# Reshaping a nanobody's CDR3 against NrdH

Target, the bacterial glutaredoxin-like protein NrdH: MTAINIKSARVVIYTTLRCPHCQHLKRWLKRNKVPFLDFNVGKPGKMQKQFFEIGGQTVPLIVIGSNKFVGFNPNQLKKVLQREGLL

Starting nanobody, numbered sequentially rather than by an antibody scheme: QVQLVESGGGSVQAGGSLRLSCVASGDISSDYRVGWFRQAPGKEREGVAALYTRDGRTYYADSVKGRFTVSLDNAKNTVYLQMNSLKPEDTALYYCAASRLHGFYPGGFFIFRYWGQGTQVTVSA

In silico complex, binder last:
């Protein structure tokens, strides 16, 4: 069984607990078999600091390569993932 | 880097009023969202009111609408929360929070970067 290589993961998401759209995003990615790295930014700390440094304001925030996508828009996300060969 | 200091908390009887102040050490006069949050013992922290410093737009939780007013004094770099018709249910530790605002999207939770230490409000029956 091959685990997802964290260094090669093409999709990074920033989320927090008790965020319905974050939960929907994660469920959608899993259902479509898209590997991702999830950073929880609900509390002060290293990941929250990094989130702000890349211009984050709200969650979920989706990072694919050098592109950032704010919020969960499944139609937009599907098109981007298809373009990147991840769907 | 923004530092926030709350003041104005205290004890008051139901029906009374208090005004909370949140003094910012950094410039919040444009492009900031400033929010007031509260947490009662044994409960989760909840948003109470918010203000967008660029144009003064405000937002209120349903439980405080019509009783609480948030406002900004740019000259003093201070955000106020005027609390009228106070109820025992308003008893909580009140926090000021701020973060730079660059858009607000549906379904997202705003993550506030800067937080004050809180000021206690106690409303007796």
């Amino acid at each position: 069984m091959t685990a997802i290589n964290i260094k090669s993961a093409r999709v990074v998401i920033y989320t927090t607990l008790r965020c319905p759209h974050c939960q929907h995003l994660k469920r959608w990615l899993k259902r479509n078999k898209v590997p991702f790295l999830d950073f929880n930014v609900g509390k002060p700390g290293k990941m929250q600091k990094q989130f702000f440094e890349i211009g984050g304001q709200t969650v979920p925030l989706i990072v694919i390569g050098s592109n950032k996508f704010v919020g969960f828009n499944p139609n937009q996300l599907k098109k981007v993932l298809q373009r990147e060969g991840l769907l | 880097q923004v530092q926030l200091v709350e003041s104005g908390g205290g004890s008051v009887q139901a029906g009374g009023s208090l005004r909370l102040s949140c003094v910012a050490s950094g410039d919040i006069s444009s492009d900031y969202r400033v929010g007031w949050f509260r947490q009662a013992p044994g409960k989760e922290r909840e948003g109470v009111a918010a203000l967008y410093t660029r144009d003064g737009r405000t937002y209120y939780a349903d439980s405080v609408k019509g009783r609480f007013t948030v406002s900004l004094d740019n000259a003093k770099n201070t955000v106020y929360l005027q609390m009228n018709s106070l109820k025992p249910e308003d008893t909580a530790l009140y926090y000021c929070a701020a973060s730079r605002l660059h858009g607000f999207y549906p379904g997202g939770f705003f993550i506030f970067r800067y937080w004050g230490q809180g000021t206690q409000v106690t409303v007796s029956a």

All structures and binding effects described here were inferred by computation, not observed.

## Leu101 to Pro, His102 to Arg

The first candidate combined Leu101 to Pro with His102 to Arg in the nanobody's CDR3 loop, and computed binding fell sharply. In the starting design, which served as the baseline, Leu101 grazed the target's Gln57 and His102 made a backbone hydrogen bond to it. The candidate had no reliable pose, and either swap could have been responsible.

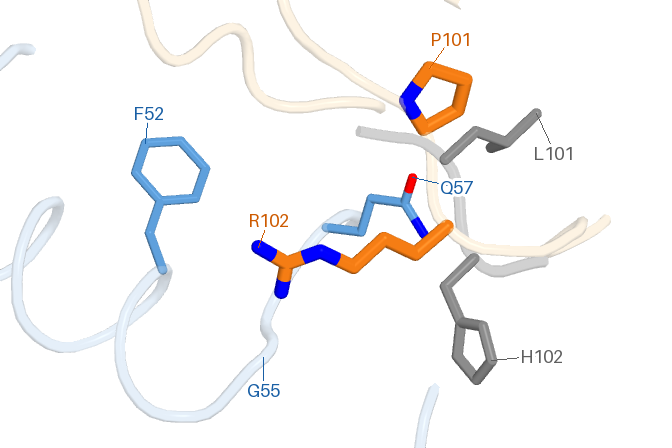
Leu101 to Pro and His102 to Arg, with old side chains gray, new ones orange, and the target's Phe52, Gly55 and Gln57 blue. The close-ups each come from a single predicted structure, whose polar contacts are dashed; the text counts only contacts that most of the models share.

## Gly103 to Tyr, Phe109 to Leu

Pairing Gly103 to Tyr with Phe109 to Leu made the modelled interaction much weaker. Gly103 had no lasting target contact, whereas Phe109 lay against the target's Thr16, Cys19 and Val59 and bonded backbone to backbone with Val59. Without a dependable pose, the effects could not be separated.

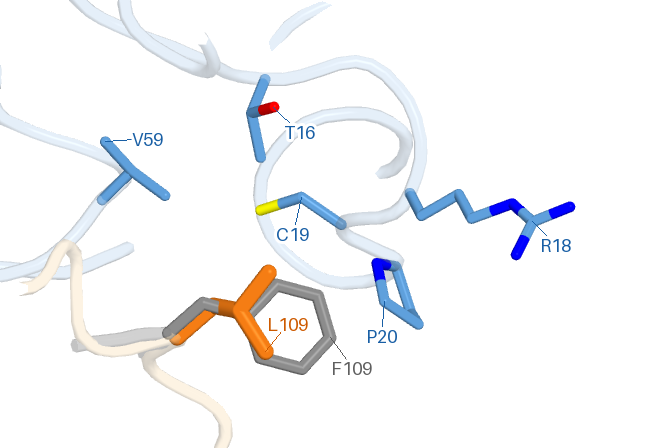
Phe109 to Leu near the target's Thr16, Cys19 and Val59.

## Arg113 to Phe

With Arg113 to Phe, computed binding dropped steeply. The arginine had rested on Phe52, in a target helix. An aromatic partner might seem suitable there, but no convincing pose emerged, suggesting that arginine's flexibility or charge mattered.

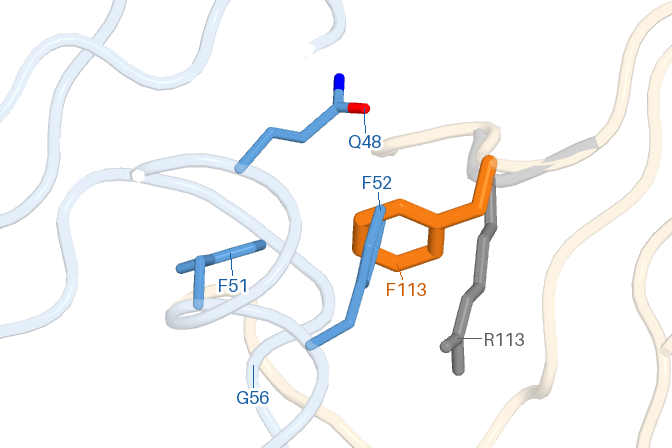
Arg113 to Phe, overlaid on the baseline pose, near the target's Phe51 and Phe52.

## Phe110 to Thr

Phe110 to Thr weakened the modelled interaction. The ring had covered Gln57 and Thr58 in a target loop, and the candidate's placement was uncertain. Small, polar threonine probably offered too little nonpolar surface.

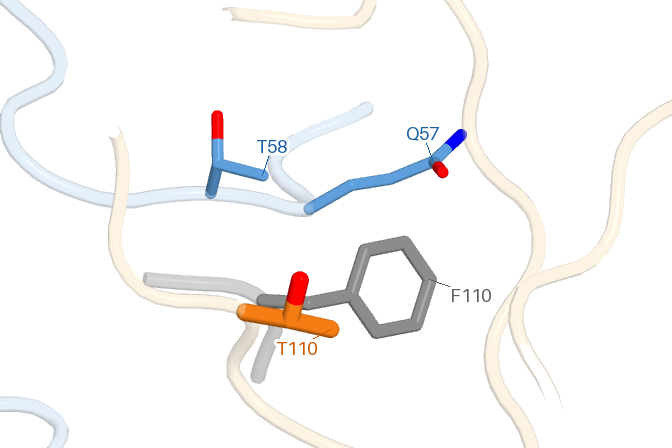
Phe110 to Thr beside the target's Gln57 and Thr58.

## Tyr105 to Ser, Phe109 to Asp

Computed binding went down when Tyr105 to Ser accompanied Phe109 to Asp. Tyr105 had only brushed the target's Thr58, while Phe109 had lain against its Cys19 and Val59. No trustworthy pose remained. A charge on that nonpolar patch could be costly, though the serine may also have contributed.

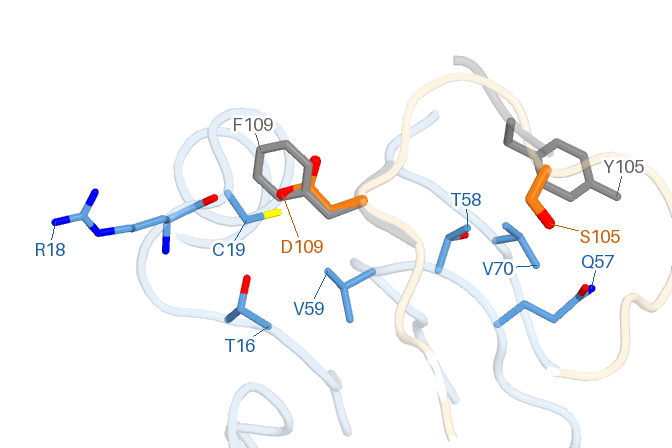
Tyr105 to Ser and Phe109 to Asp near the target's Cys19, Thr58, Val59 and Val70.

## Ile111 to Ser, Arg113 to Tyr

The modelled interaction became far weaker with Ile111 to Ser and Arg113 to Tyr. Ile111 had nestled among the target's Gln48, Phe51, Phe52 and Val59, its backbone hydrogen-bonded to that of Gln57. Serine would leave this largely hydrophobic pocket underfilled, but the Arg113 contact was altered too, and the pose was unresolved.

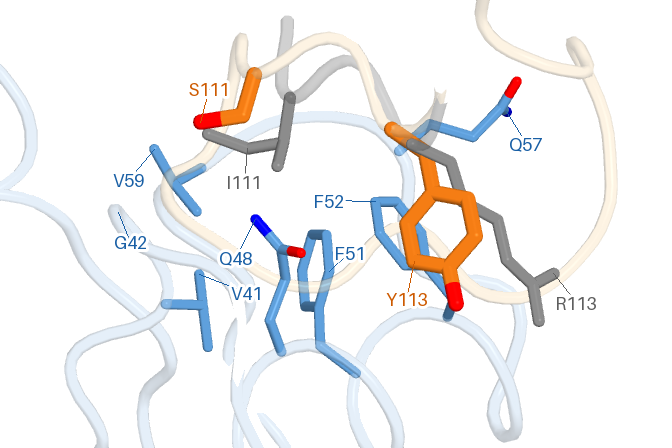
Ile111 to Ser and Arg113 to Tyr, overlaid on the baseline pose, near the target's Gln48, Phe51, Phe52 and Val59.

## Phe109 to Trp, Phe110 to Gln

Phe109 to Trp together with Phe110 to Gln sent computed binding far down. The original rings had covered the target's Cys19 and its stretch from Gln57 to Val59. This candidate found no settled position, perhaps because tryptophan was too bulky, glutamine too polar, or both.

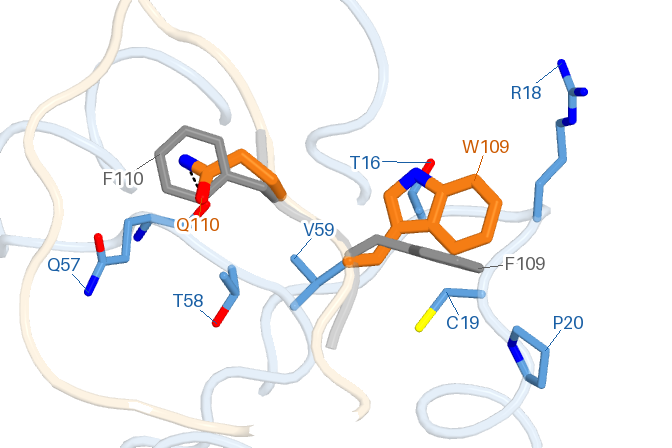
Phe109 to Trp and Phe110 to Gln near the target's Cys19, Gln57, Thr58 and Val59.

## Gly108 to Gln

Gly108 to Gln left the modelled interaction much weaker. The glycine had merely skimmed the target's Thr58 and Val59, so lost contacts hardly explained why no reliable pose formed. The nanobody loop may have needed glycine's small size or backbone freedom.

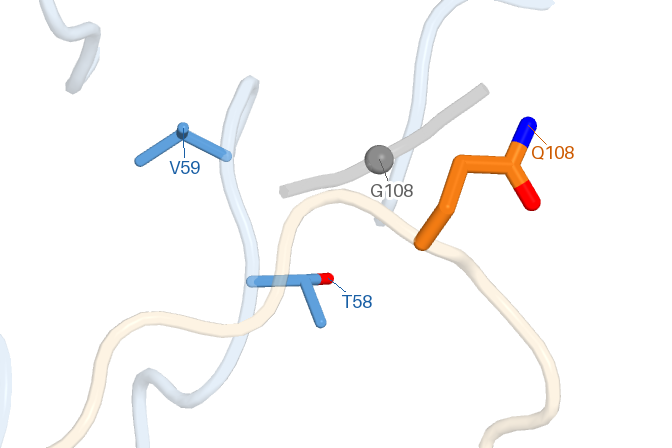
Gly108 to Gln, overlaid on the baseline pose, beside the target's Thr58 and Val59.

## Ile111 to Phe

A large fall in computed binding followed Ile111 to Phe. The swap preserved hydrophobicity, yet the candidate could not be placed with confidence. The pocket by the target's Phe51 and Phe52 apparently suited a branched chain better than a broad, rigid ring.

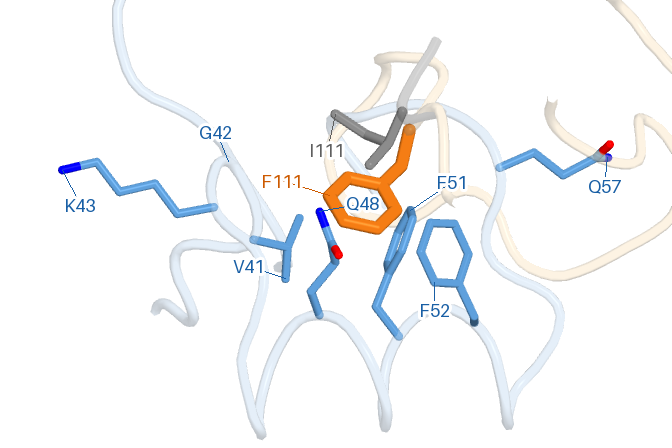
Ile111 to Phe, overlaid on the baseline pose, near the target's Val41, Gln48, Phe51 and Phe52.

## Leu101 to Pro, Gly107 to Tyr

Combining Leu101 to Pro with Gly107 to Tyr greatly weakened the modelled interaction. Leu101 had scarcely reached the target's Gln57, and Gly107 had no persistent contact. The pose became uncertain, possibly because adding a proline or removing a glycine distorted CDR3.

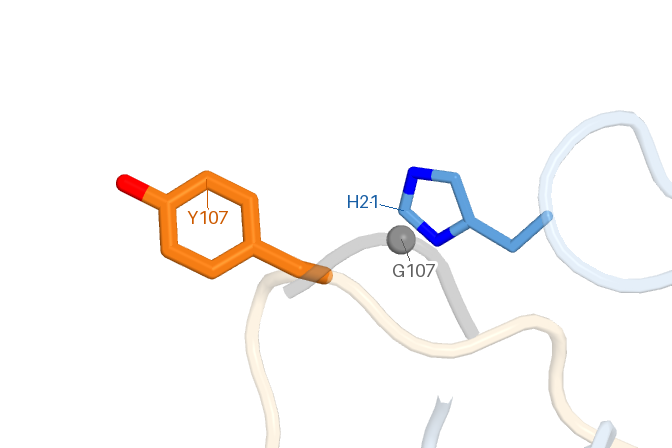
Gly107 to Tyr near the target's His21.

## His102 to Thr, Phe110 to Leu

With His102 to Thr and Phe110 to Leu, computed binding went up. Thr102 kept the backbone hydrogen bond to the target's Gln57 and added further hydrogen bonding to that residue, as its hydroxyl would allow. Leu110 covered the target's Gln57 and Thr58 as phenylalanine had, so a ring seemed unnecessary. Neither swap could be credited alone, and both entered the new baseline.

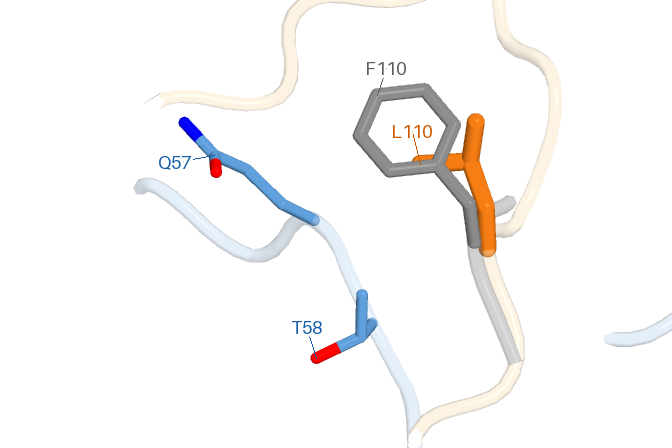
Phe110 to Leu against the target's Gln57 and Thr58.

## Thr102 to Met, Ile111 to Val

The modelled interaction got weaker with Thr102 to Met and Ile111 to Val. Methionine retained the backbone bond to the target's Gln57 but lost threonine's additional bonding. The shorter valine stayed in the pocket but missed the target's Thr16 and Val41, which Ile111 reached in the new baseline. Either loss could explain the decline.

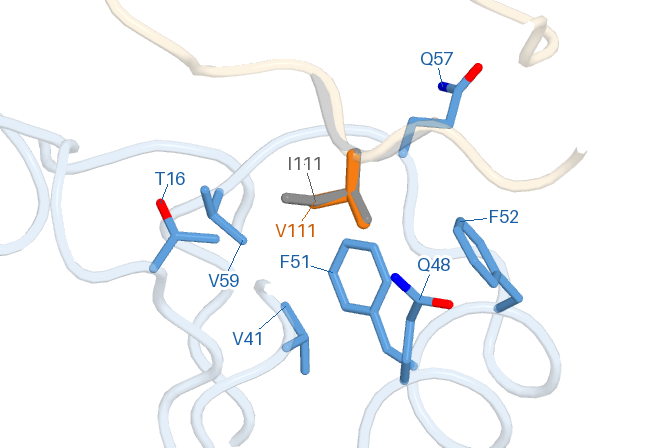
Ile111 to Val among the target's Thr16, Val41, Phe51, Phe52 and Val59.

## Ser99 to Lys, Ile111 to Gly

Computed binding plunged for the candidate carrying Ser99 to Lys and Ile111 to Gly. Ser99 had lightly touched the target's Phe52, while Ile111 had filled the adjoining pocket. No credible pose was found. Emptying the pocket was a likely cause, although lysine might also have crowded its edge.

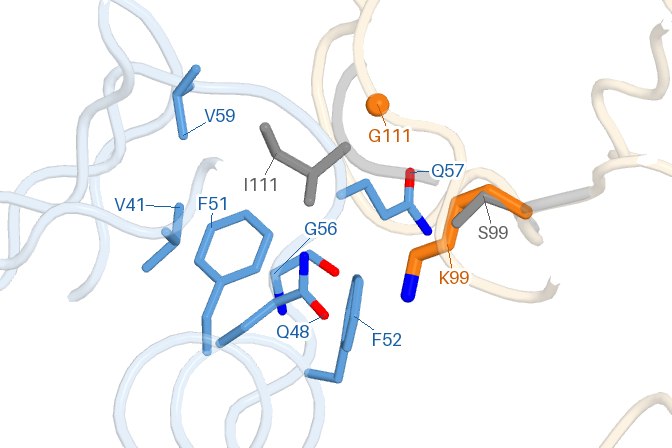
Ser99 to Lys and Ile111 to Gly, overlaid on the baseline pose, near the target's Gln48, Phe51 and Phe52.

## Leu110 to Lys

Leu110 to Lys made the modelled interaction far weaker, with no dependable pose. The target's Gln57 and Thr58 are polar, but leucine had met them through packing. As with the earlier threonine, the result suggested that their carbon-rich surfaces favored a nonpolar cover.

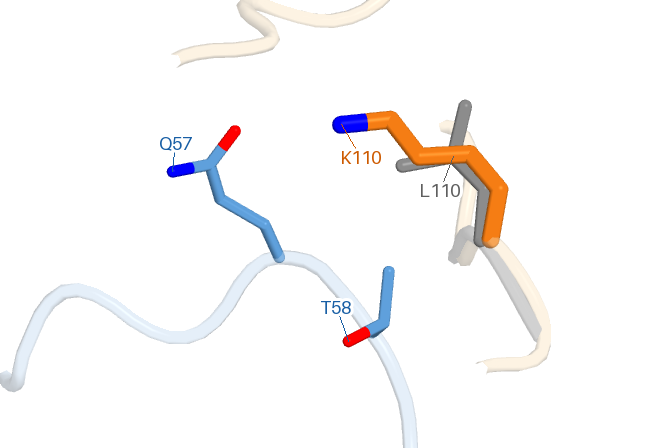
Leu110 to Lys beside the target's Gln57 and Thr58.

## Phe109 to Leu

On its own, Phe109 to Leu raised computed binding. The baseline's phenylalanine had lain on the target's Thr16 and Val59. Leucine settled against Cys19 instead and kept the backbone bond with Val59, perhaps a better fit for a smaller hydrophobic group. The swap joined the baseline. Its earlier loss alongside Gly103 to Tyr may have reflected that partner, or the different residues then at positions 102 and 110.

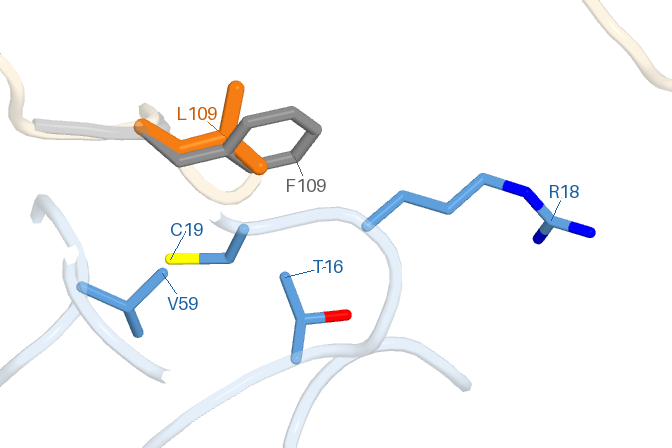
Phe109 to Leu near the target's Thr16, Cys19 and Val59.

## Leu101 to Val, Leu110 to Tyr

The modelled interaction weakened greatly under Leu101 to Val plus Leu110 to Tyr. Val101 pressed on the target's Gln57, which Leu101 had only grazed, and Leu109 gained contact with the target's Val59. Tyr110, however, kept Thr58 while losing Gln57.

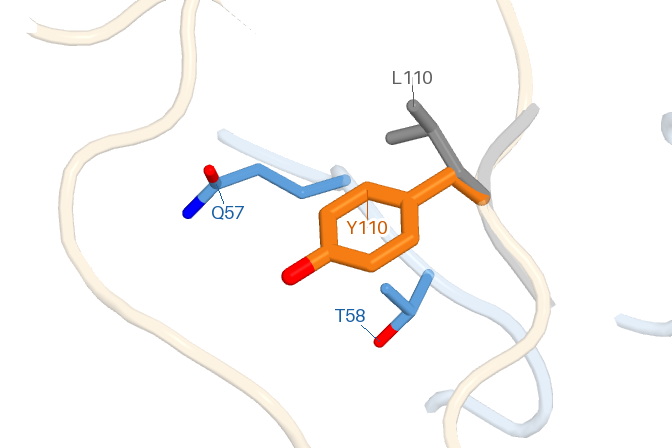
Leu110 to Tyr near the target's Gln57 and Thr58.

## Leu110 to Tyr

Leu110 to Tyr alone also drove computed binding far down, so the previous loss did not require Val101. Position 110 again lost the target's Gln57, while Leu109 gained Val59. Because the starting phenylalanine had reached Gln57, tyrosine's hydroxyl or the altered neighbors may have mattered more than the ring itself.

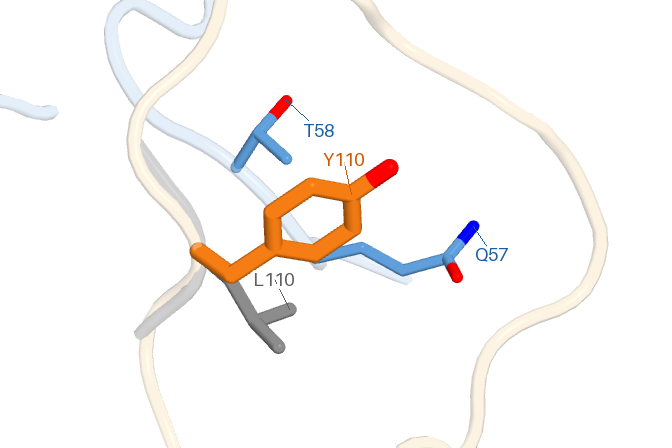
The single swap Leu110 to Tyr beside the target's Gln57 and Thr58.

## Leu109 to Val, Arg113 to Val

Leu109 to Val with Arg113 to Val produced a much weaker modelled interaction and no clear pose. The shorter side chains may have failed to reach the target's Cys19 and Phe52, respectively, though their effects were not isolated.

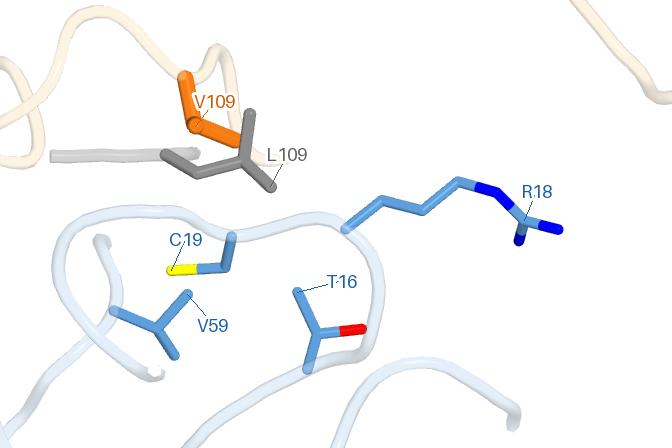
Leu109 to Val, overlaid on the baseline pose, near the target's Cys19 and Val59.

## Phe112 to His

Computed binding sank steeply after Phe112 to His. Phenylalanine had brushed the target's Gln48 and Phe52, and histidine brushed only Phe52. So small a change did not explain the drop; the ring may instead have supported the nanobody's own loop.

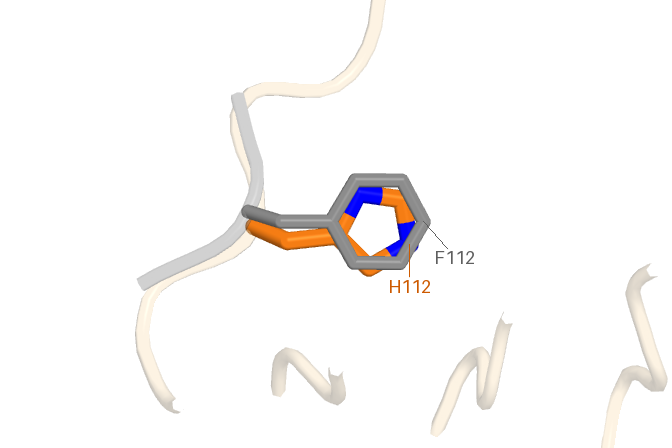
Phe112 to His, with no target residue close enough to be drawn.

## The resulting design

The best design carried His102 to Thr, Phe109 to Leu and Phe110 to Leu. Its computed binding was far above that of the start, and its interface was predicted with moderate confidence.

Final sequence: QVQLVESGGGSVQAGGSLRLSCVASGDISSDYRVGWFRQAPGKEREGVAALYTRDGRTYYADSVKGRFTVSLDNAKNTVYLQMNSLKPEDTALYYCAASRLTGFYPGGLLIFRYWGQGTQVTVSA

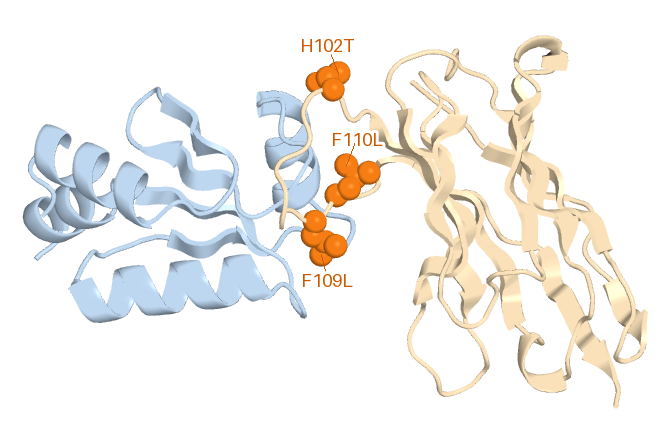
The final complex, with the target pale blue, the nanobody pale orange, and side chains that differ from the start as orange spheres.

## What NrdH wants from a binder

The predictions favored a CDR3 whose backbone hydrogen-bonded to the target's Gln57 and Val59, with medium-sized hydrophobic side chains around those bonds. The nanobody's Ile111 filled the pocket formed by the target's Thr16, Val41, Gln48, Phe51, Phe52 and Val59. Leucine suited position 109, against the target's Cys19. Leu110, covering the target's Gln57 and Thr58, was favored together with Thr102, a small polar partner for Gln57.

At the edges, the nanobody's Arg113 rested on the target's Phe52, and its Tyr105 on the target's Val70. Framework Glu44 formed a salt bridge with the target's Arg18, though that position was never varied.

In the nanobody, the predictions argued against polar or charged residues at 110, tyrosine included, and against aromatic replacements for Ile111 or Arg113. Shrinking Ile111 also fared poorly, though always alongside another swap. They favored keeping Gly108 and Phe112 as well, since swaps at even these lightly touching positions sharply lowered computed binding.